# Side-chain swaps in a minibinder for a DUF3221 protein

A glutamate sits partway along a loop of a bacterial DUF3221 domain-containing protein, with a lysine a few residues before it and an aspartate just after. That loop formed much of the site for a 73-residue minibinder.

Target sequence: MKKWTSFILILIIALNLAGCSNRNVNRNLQNKPDITGTVLEVQDNSILLEINKEGYPDGTRCKVSLNEKNRDNYAEVSVGDEVVVYYDGKIAESDPLQINTVYGITLKNSVD

Starting binder: GPPFYLELAEDGYYFRYRDDDGNIIREKIEDIEEIEEYRKALLEVRKNPEYRDKYNKVKNEEDIKALVEEILA

Computed backbone of the complex, before any changes:
Amino acid sequence: MKKWTSFILILIIALNLAGCSNRNVNRNLQNKPDITGTVLEVQDNSILLEINKEGYPDGTRCKVSLNEKNRDNYAEVSVGDEVVVYYDGKIAESDPLQINTVYGITLKNSVD
Amino acid sequence: GPPFYLELAEDGYYFRYRDDDGNIIREKIEDIEEIEEYRKALLEVRKNPEYRDKYNKVKNEEDIKALVEEILA
């Protein structure tokens, strides 16, 4: 009884995720600029990254906005996760940097 | 938001700042030397805690000019 209940909950969650973040979104992201970084903070409508991007010193911080219309394309992230952010190629050079149009966020696969 | 910054957009660079009345002013910059000066100043703000503190206290265009001149001196 309890094992089957757990299976049903897992299945429902998996079906919802598959339906919301299918392969069509990933194909659209292939043509977008991207940036890699480590999550320093998670807030309701933004995340703060420590980015790795040519032209910026190591440790440069970037605030990444979480746009409501693209939320289905954002992986759930936690502090310490390494992520890839797909965006419109525009960076506001402020302190911190800002990326304001975000098409997708994925967890980076293990890369040593 | 930040008191001022340089925005790279598809058609070039824009300078954005908040004026004394709280209005957001966004002006395109074509002068390459001016762009590089702003970029250099903002890089120093991100690197240097003392400049970061001054940056966060900027309130008007005179403060912007003073800070940028101080950094580039």
């Amino acid at each position: 009884m309890k094992k089957w209940t757990s299976f049903i909950l897992i299945l429902i969650i998996a079906l919802n995720l598959a339906g919301c973040s299918n392969r069509n979104v990933n194909r659209n992201l292939q043509n977008k600029p991207d940036i890699t970084g480590t999550v320093l903070e998670v807030q309701d409508n933004s995340i703060l990254l420590e980015i790795n991007k040519e032209g910026y010193p190591d440790g440069t911080r970037c605030k990444v906005s979480l746009n409501e219309k693209n939320r289905d394309n954002y992986a759930e992230v936690s502090v310490g996760d390494e992520v890839v952010v797909y965006y419109d190629g525009k960076i506001a050079e402020s302190d911190p940097l800002q990326i304001n149009t975000v098409y997708g966020i994925t967890l980076k696969n293990s890369v040593d | 938001g930040p008191p001022f910054y340089l925005e790279l957009a598809e058609d070039g660079y824009y300078f954005r700042y908040r004026d004394d009345d709280g209005n957001i002013i966004r002006e395109k910059i074509e002068d390459i030397e001016e762009i590089e000066e702003y970029r250099k100043a903002l890089l120093e703000v991100r690197k240097n805690p003392e400049y970061r503190d001054k940056y966060n206290k900027v309130k008007n265009e005179e403060d912007i000019k003073a800070l940028v001149e101080e950094i580039l001196a």

All structures and changes in binding here were computed, and none was measured. Each mutant was compared with the template, the best design up to that point. The starting binder could not be reliably placed on the target.

## Arg39Ile

The binder's Arg39, in the first helix, had no known contacts when it became isoleucine. Predicted binding weakened. The mutant found no reliable position either, so the cost of losing this long, charged side chain had no visible cause.

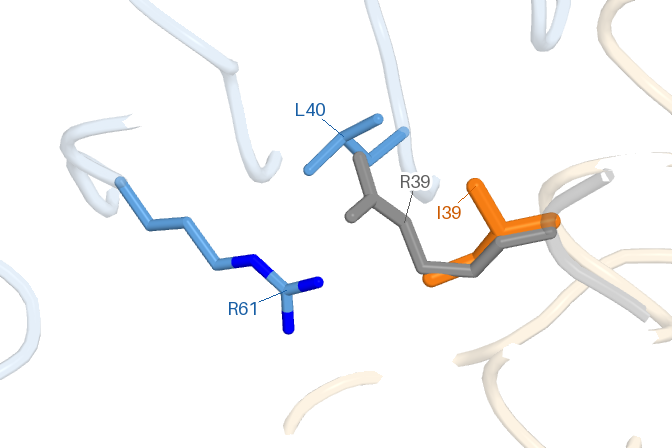
Arg39Ile near target Leu40 and Arg61, with the old binder overlaid on the new pose (old side chain gray, new orange, target blue). Here and below, any dashes link polar atoms that lie close in one sampled model; the text follows the consensus of the predictions, so the two can differ.

## Leu6Ile and Arg46Gln

Leu6 lay in the binder's first strand and Arg46 in its first helix, neither with an established partner. This mutant's predicted affinity probably sank below the template's. Its placement stayed uncertain, and neither swap could be blamed individually.

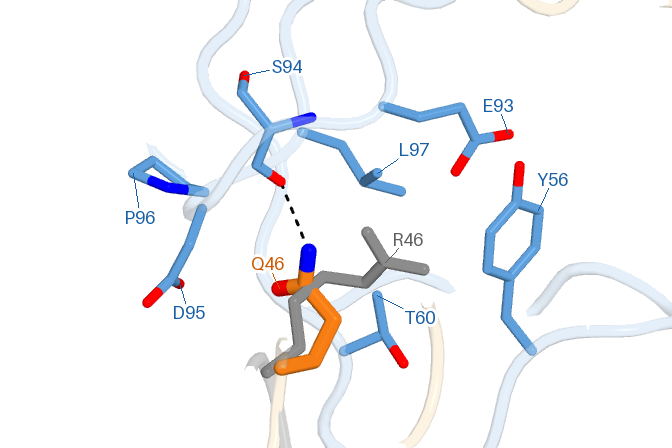
Arg46Gln with target Glu93, Ser94, Asp95 and Leu97.

## Glu7Met

Methionine replaced the binder's Glu7, a first-strand residue with no assignable contacts. The modelled binder held the target about as well as before, and the template stayed. Met7 did settle against the target's Lys90, Ile91 and Ala92, as a flexible, nonpolar chain can, but without a clear predicted benefit.

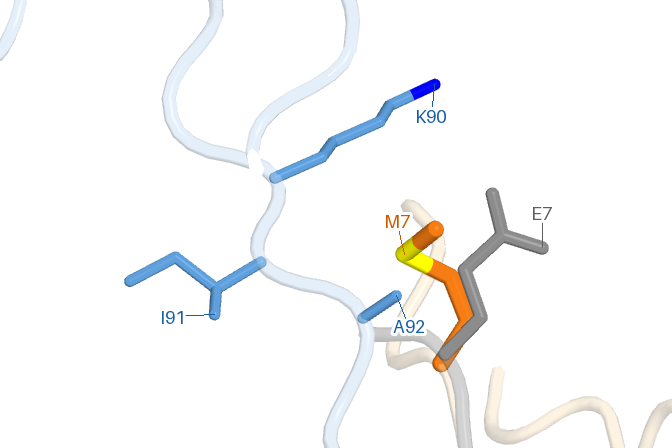
Glu7Met with target Lys90, Ile91 and Ala92.

## Leu43Phe

Leu43, in the binder's first helix and without a defined partner, became a larger aromatic residue. Computed affinity decreased. No dependable pose emerged to show whether the ring was too bulky.

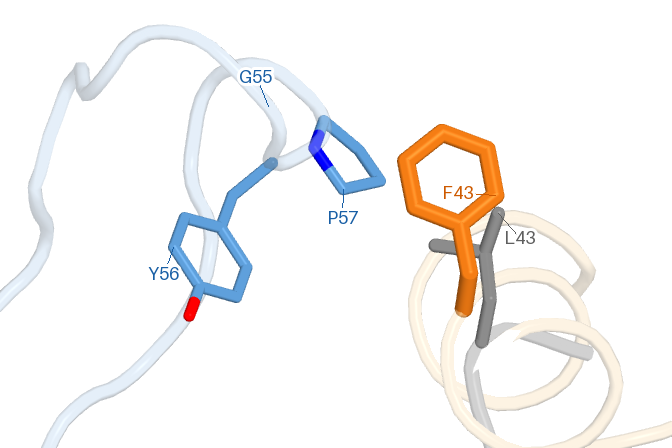
Leu43Phe with target Gly55, Tyr56 and Pro57.

## Pro2Gln and Tyr5Phe

These swaps relaxed the binder's opening loop and removed a hydroxyl from its first strand, at positions with no known contacts. The expected strength of binding shrank. The complex remained unresolved, leaving the loss unexplained.

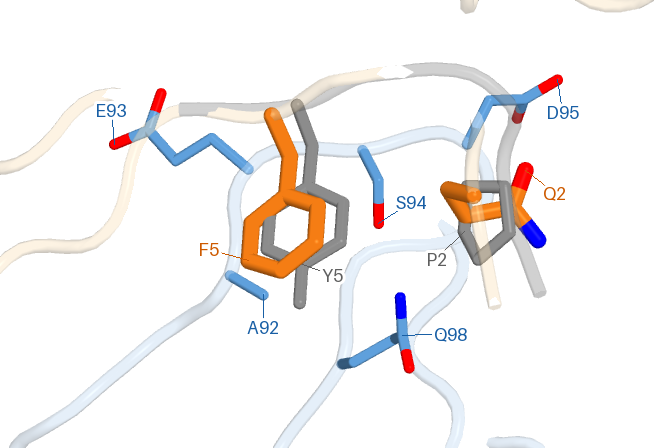
Pro2Gln and Tyr5Phe with target Ala92, Glu93, Ser94 and Asp95.

## Leu43His

The binder's Leu43, its partners still unknown, was exchanged for a polar ring. Predicted affinity probably fell short of the template's, again without a trustworthy pose. With both rings faring worse, the position seemed to prefer leucine's aliphatic shape.

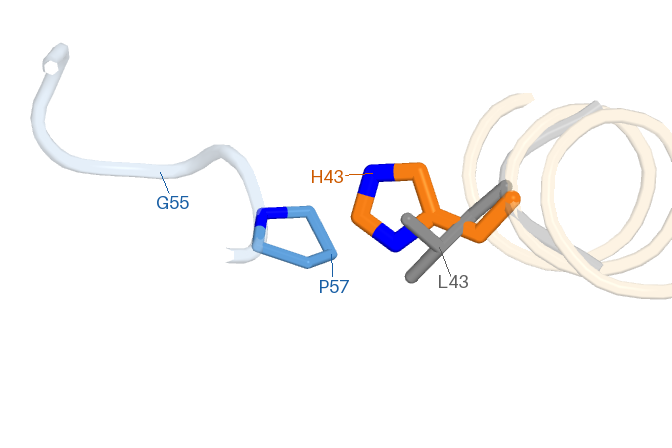
Leu43His with target Gly55 and Pro57.

## Arg46Glu and Tyr55Ala

This mutant reversed a charge in the binder's first helix and removed a ring from its second, where no contacts had been established. It was predicted to bind worse. With no settled placement, either swap or both could have been responsible.

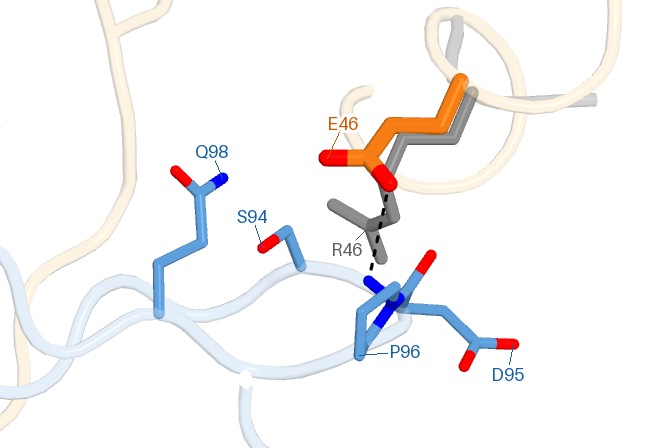
Arg46Glu near target Ser94, Asp95 and Pro96, with the old binder overlaid on the new pose.

## Tyr55Glu

The binder's Tyr55, still without a known partner, became an acid. Modelled affinity decreased, and docking stayed ambiguous. Both mutants lacking this tyrosine had lost ground, suggesting that it was useful.

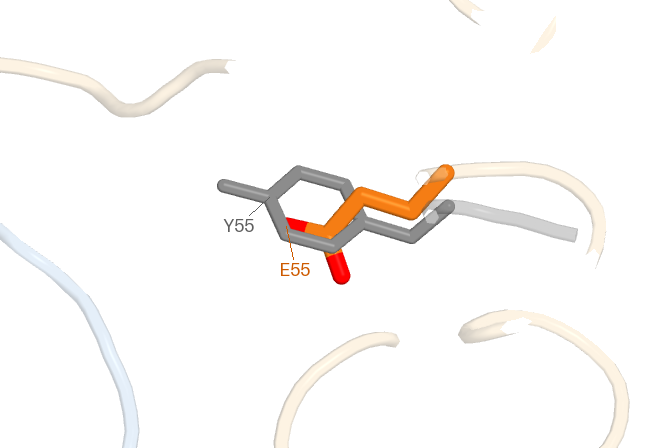
Tyr55Glu, with the old binder overlaid on the new pose and no target residue close enough to draw.

## Arg39Asn

Short, neutral asparagine replaced the binder's Arg39, whose contacts remained undefined. Computed binding grew weaker, with no firm pose. Since isoleucine had also fallen short, arginine's reach or charge may have mattered.

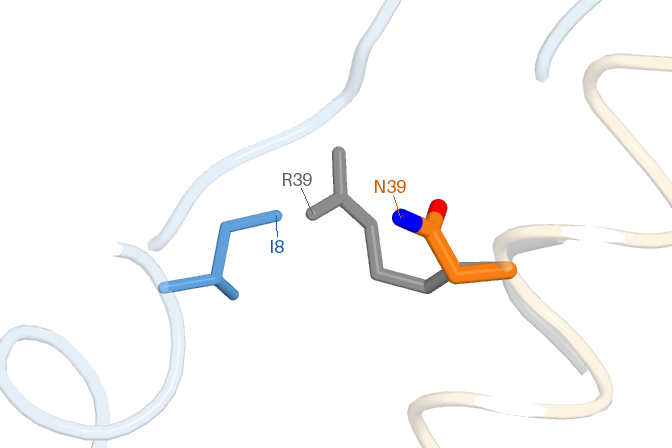
Arg39Asn near target Ile8, with the old binder overlaid on the new pose.

## Leu6Asp

The binder's Leu6, with no assigned partner, gave way to aspartate. Predicted affinity probably dropped below the template's. No pose was convincing, though aspartate generally suits strands poorly and sacrifices nonpolar packing.

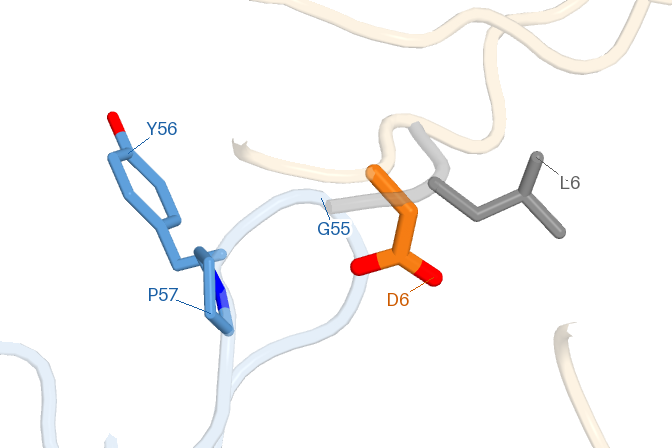
Leu6Asp near target Gly55, Tyr56 and Pro57, with the old binder overlaid on the new pose.

## Glu7Arg

This swap reversed the charge of the binder's Glu7, whose contacts were unknown. The model rated the mutant a poorer binder and could not place it reliably. If position 7 faced the target's Lys90, as Met7 had, repulsion was a plausible cause.

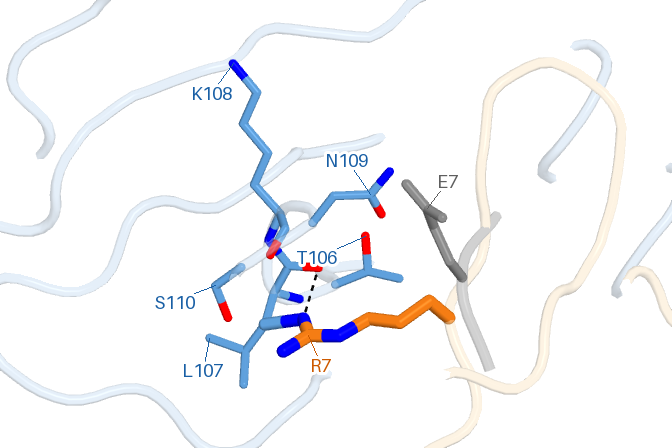
Glu7Arg near target Thr106 through Ser110, with the old binder overlaid on the new pose.

## Ala9Gln and Arg52Asn

Amides replaced Ala9 in the binder's first strand and Arg52 in its second helix, neither with known contacts. Expected affinity declined. No credible complex appeared to explain why.

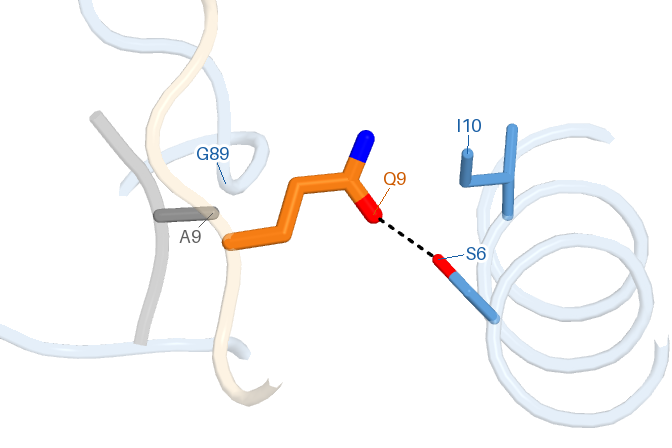
Ala9Gln near target Ser6, Ile10 and Gly89, with the old binder overlaid on the new pose.

## Leu42Val and Arg52Phe

The binder's first-helix Leu42 was shortened and its Arg52 made aromatic, both without established partners. Predicted binding strength fell. The pose was again uncertain, and the two effects could not be separated.

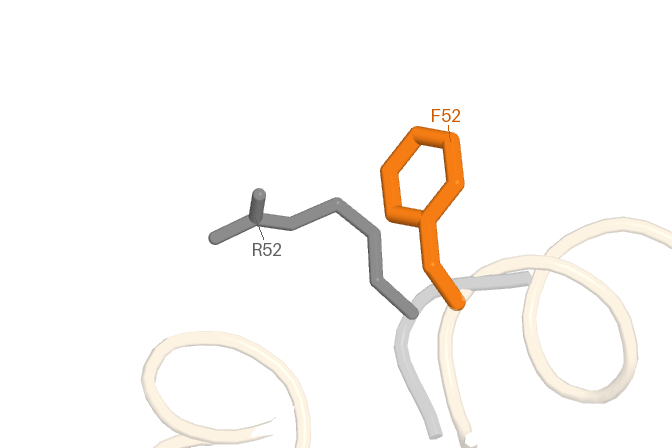
Arg52Phe, with the old binder overlaid on the new pose and no target residue close enough to draw.

## Arg52Ser

The binder's Arg52, still without defined contacts, became serine. Predicted affinity probably rose far above the template's, and this mutant became the new template. The binder now had a definite pose, with Ser52 hydrogen-bonding to the target's Asp95. Arginine might seem the natural partner for an acid, but a small hydroxyl may have let the helix approach more closely.

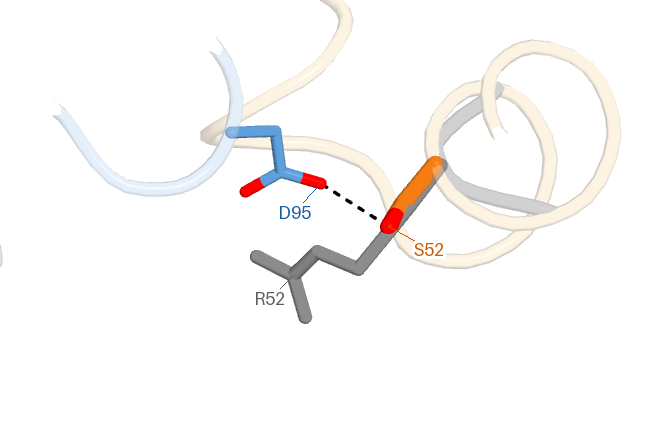
Arg52Ser with target Asp95, with the old binder overlaid on the new pose.

## Leu6Phe and Asn48His

The binder's Leu6 made a backbone-to-backbone hydrogen bond with the target's Glu93, while Asn48, in a loop, touched nothing consistently. Swapping in phenylalanine and histidine improved predicted binding, and both were carried forward.

Phe6 kept the backbone bond and His48 had no lasting contact, but the pose shifted. The binder's Glu10 met the target's Pro33 and Gly89, and its Tyr13 hydrogen-bonded to Glu93. Meanwhile, binder Pro2 and Tyr5 left target Ser94, and binder Val45 left target Asp95. The gain may have come from this reseating, though neither swap was tested alone.

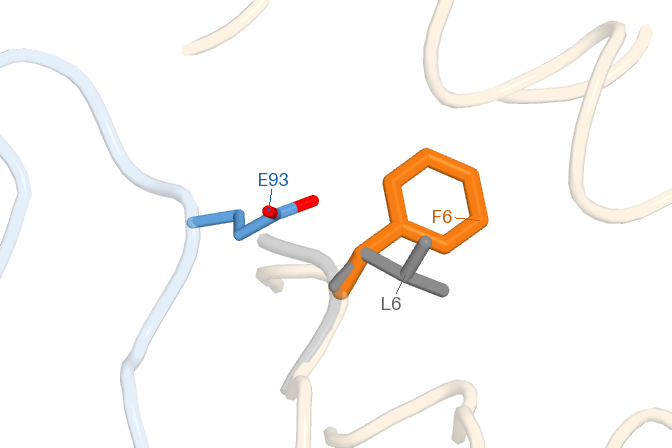
Leu6Phe with target Glu93.

## Glu7Ser and Asn56Glu

The binder's Glu7 rested against the target's Lys90, and its second-helix Asn56 only grazed the target's Asp95. With serine and glutamate in their places, computed affinity decreased sharply and the defined pose was lost. Serine may have been too short to reach Lys90, or Glu56 may have repelled Asp95.

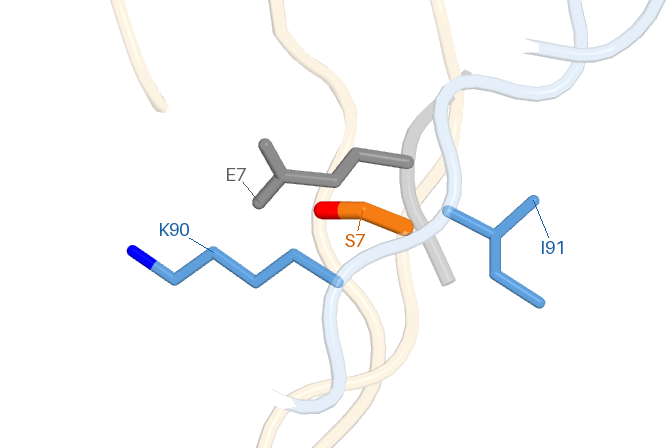
Glu7Ser near target Lys90 and Ile91, with the mutant overlaid on the earlier design's pose.

## Ile64Phe

Ile64, in the binder's third helix, had no persistent contact with the target. With phenylalanine there, predicted binding strengthened, and the swap joined the template.

Phe64 made no lasting contact either. Elsewhere, binder Arg39 came to lie against target Glu93, and binder Arg46 against target Leu97. The binder's Glu10 left Pro33, its Leu42 left Glu93, and its Tyr55 lost a hydrogen bond to the Glu93 backbone. The effect was presumably indirect, perhaps through repacking of the binder's helices.

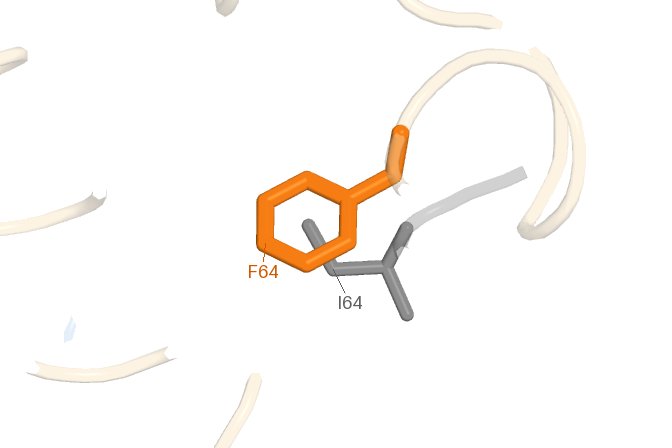
Ile64Phe, with no target residue close enough to draw.

## Glu7His

Histidine replaced the binder's Glu7, which still lay against the target's Lys90. Predicted affinity probably sank far below the template's, and no reliable pose survived. Given methionine's earlier tie, lost charge may not have been the whole story: the position seemed to prefer a long, flexible chain without positive charge.

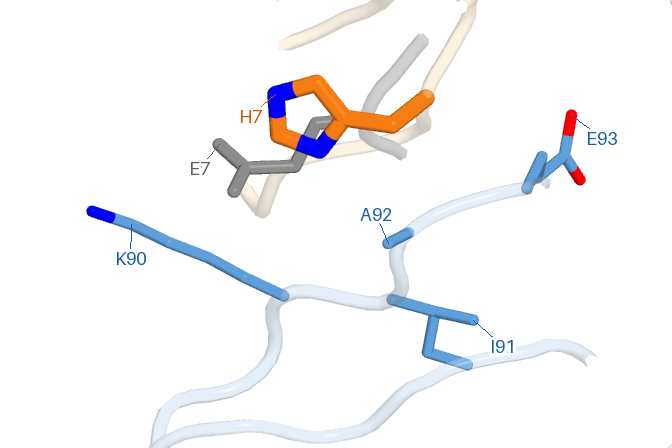
Glu7His near target Lys90 through Glu93, with the mutant overlaid on the earlier design's pose.

## Phe6Asn and Arg46Glu

The binder's Phe6 held the backbone bond to target Glu93. Its Arg46 hydrogen-bonded to the backbone of target Glu93 and Ser94 and lay against Asp95 and Leu97. Swapping in asparagine and glutamate made the binder far worse in the prediction.

Asn6 kept the backbone bond and binder Glu10 regained target Pro33, but Glu46 traded arginine's contacts for a hydrogen bond to target Thr60. Glutamate cannot donate to backbone carbonyls and probably suited this acidic loop poorly, although losing Phe6 may also have contributed.

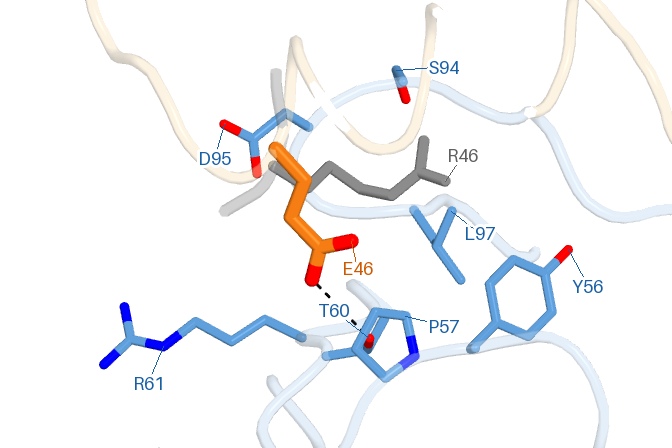
Arg46Glu with target Thr60, Ser94, Asp95 and Leu97.

## What this target wants

The best design carried Leu6Phe, Asn48His, Arg52Ser and Ile64Phe. It had a confidently modelled interface and was predicted to bind far better than the start.

Final binder: GPPFYFELAEDGYYFRYRDDDGNIIREKIEDIEEIEEYRKALLEVRKHPEYSDKYNKVKNEEDFKALVEEILA

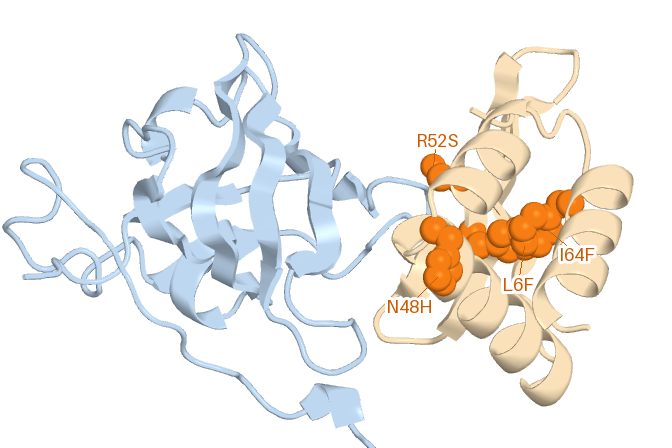
The final complex, with the target pale blue, the binder pale orange and the changed side chains as orange spheres.

The predictions favored a binder strand laid along the target's loop, with the backbones of Phe6 and Leu8 bonding to target Glu93 and Ile91. Beside them, binder Tyr5 packed against target Ala92, and binder Glu7 against target Lys90. Glutamate was the choice at position 7, with methionine tolerated in the starting binder. Position 6 did best with a large nonpolar residue, though phenylalanine arrived together with His48.

The target's acids favored hydrogen-bond donors. Its Glu93 took a salt bridge from binder Arg39 and a hydrogen bond from binder Tyr13, while binder Arg46 gripped the loop's backbone and covered Asp95 and Leu97. At target Asp95, the small Ser52 gave the largest predicted gain. Aliphatic packing completed the interface, with binder Val45 on Asp95 and binder Leu43 on target Pro57. Phe64 appeared to help from outside it.

The predictions argued against arginine or histidine at binder position 7, rings at 43, aspartate at 6, and replacing Arg39 or Tyr55. Every mutant lacking Arg46 also fared worse, though each carried a second swap. The binder's Arg26 remained close to the like-charged target Lys90, a possible strain that no mutant tested.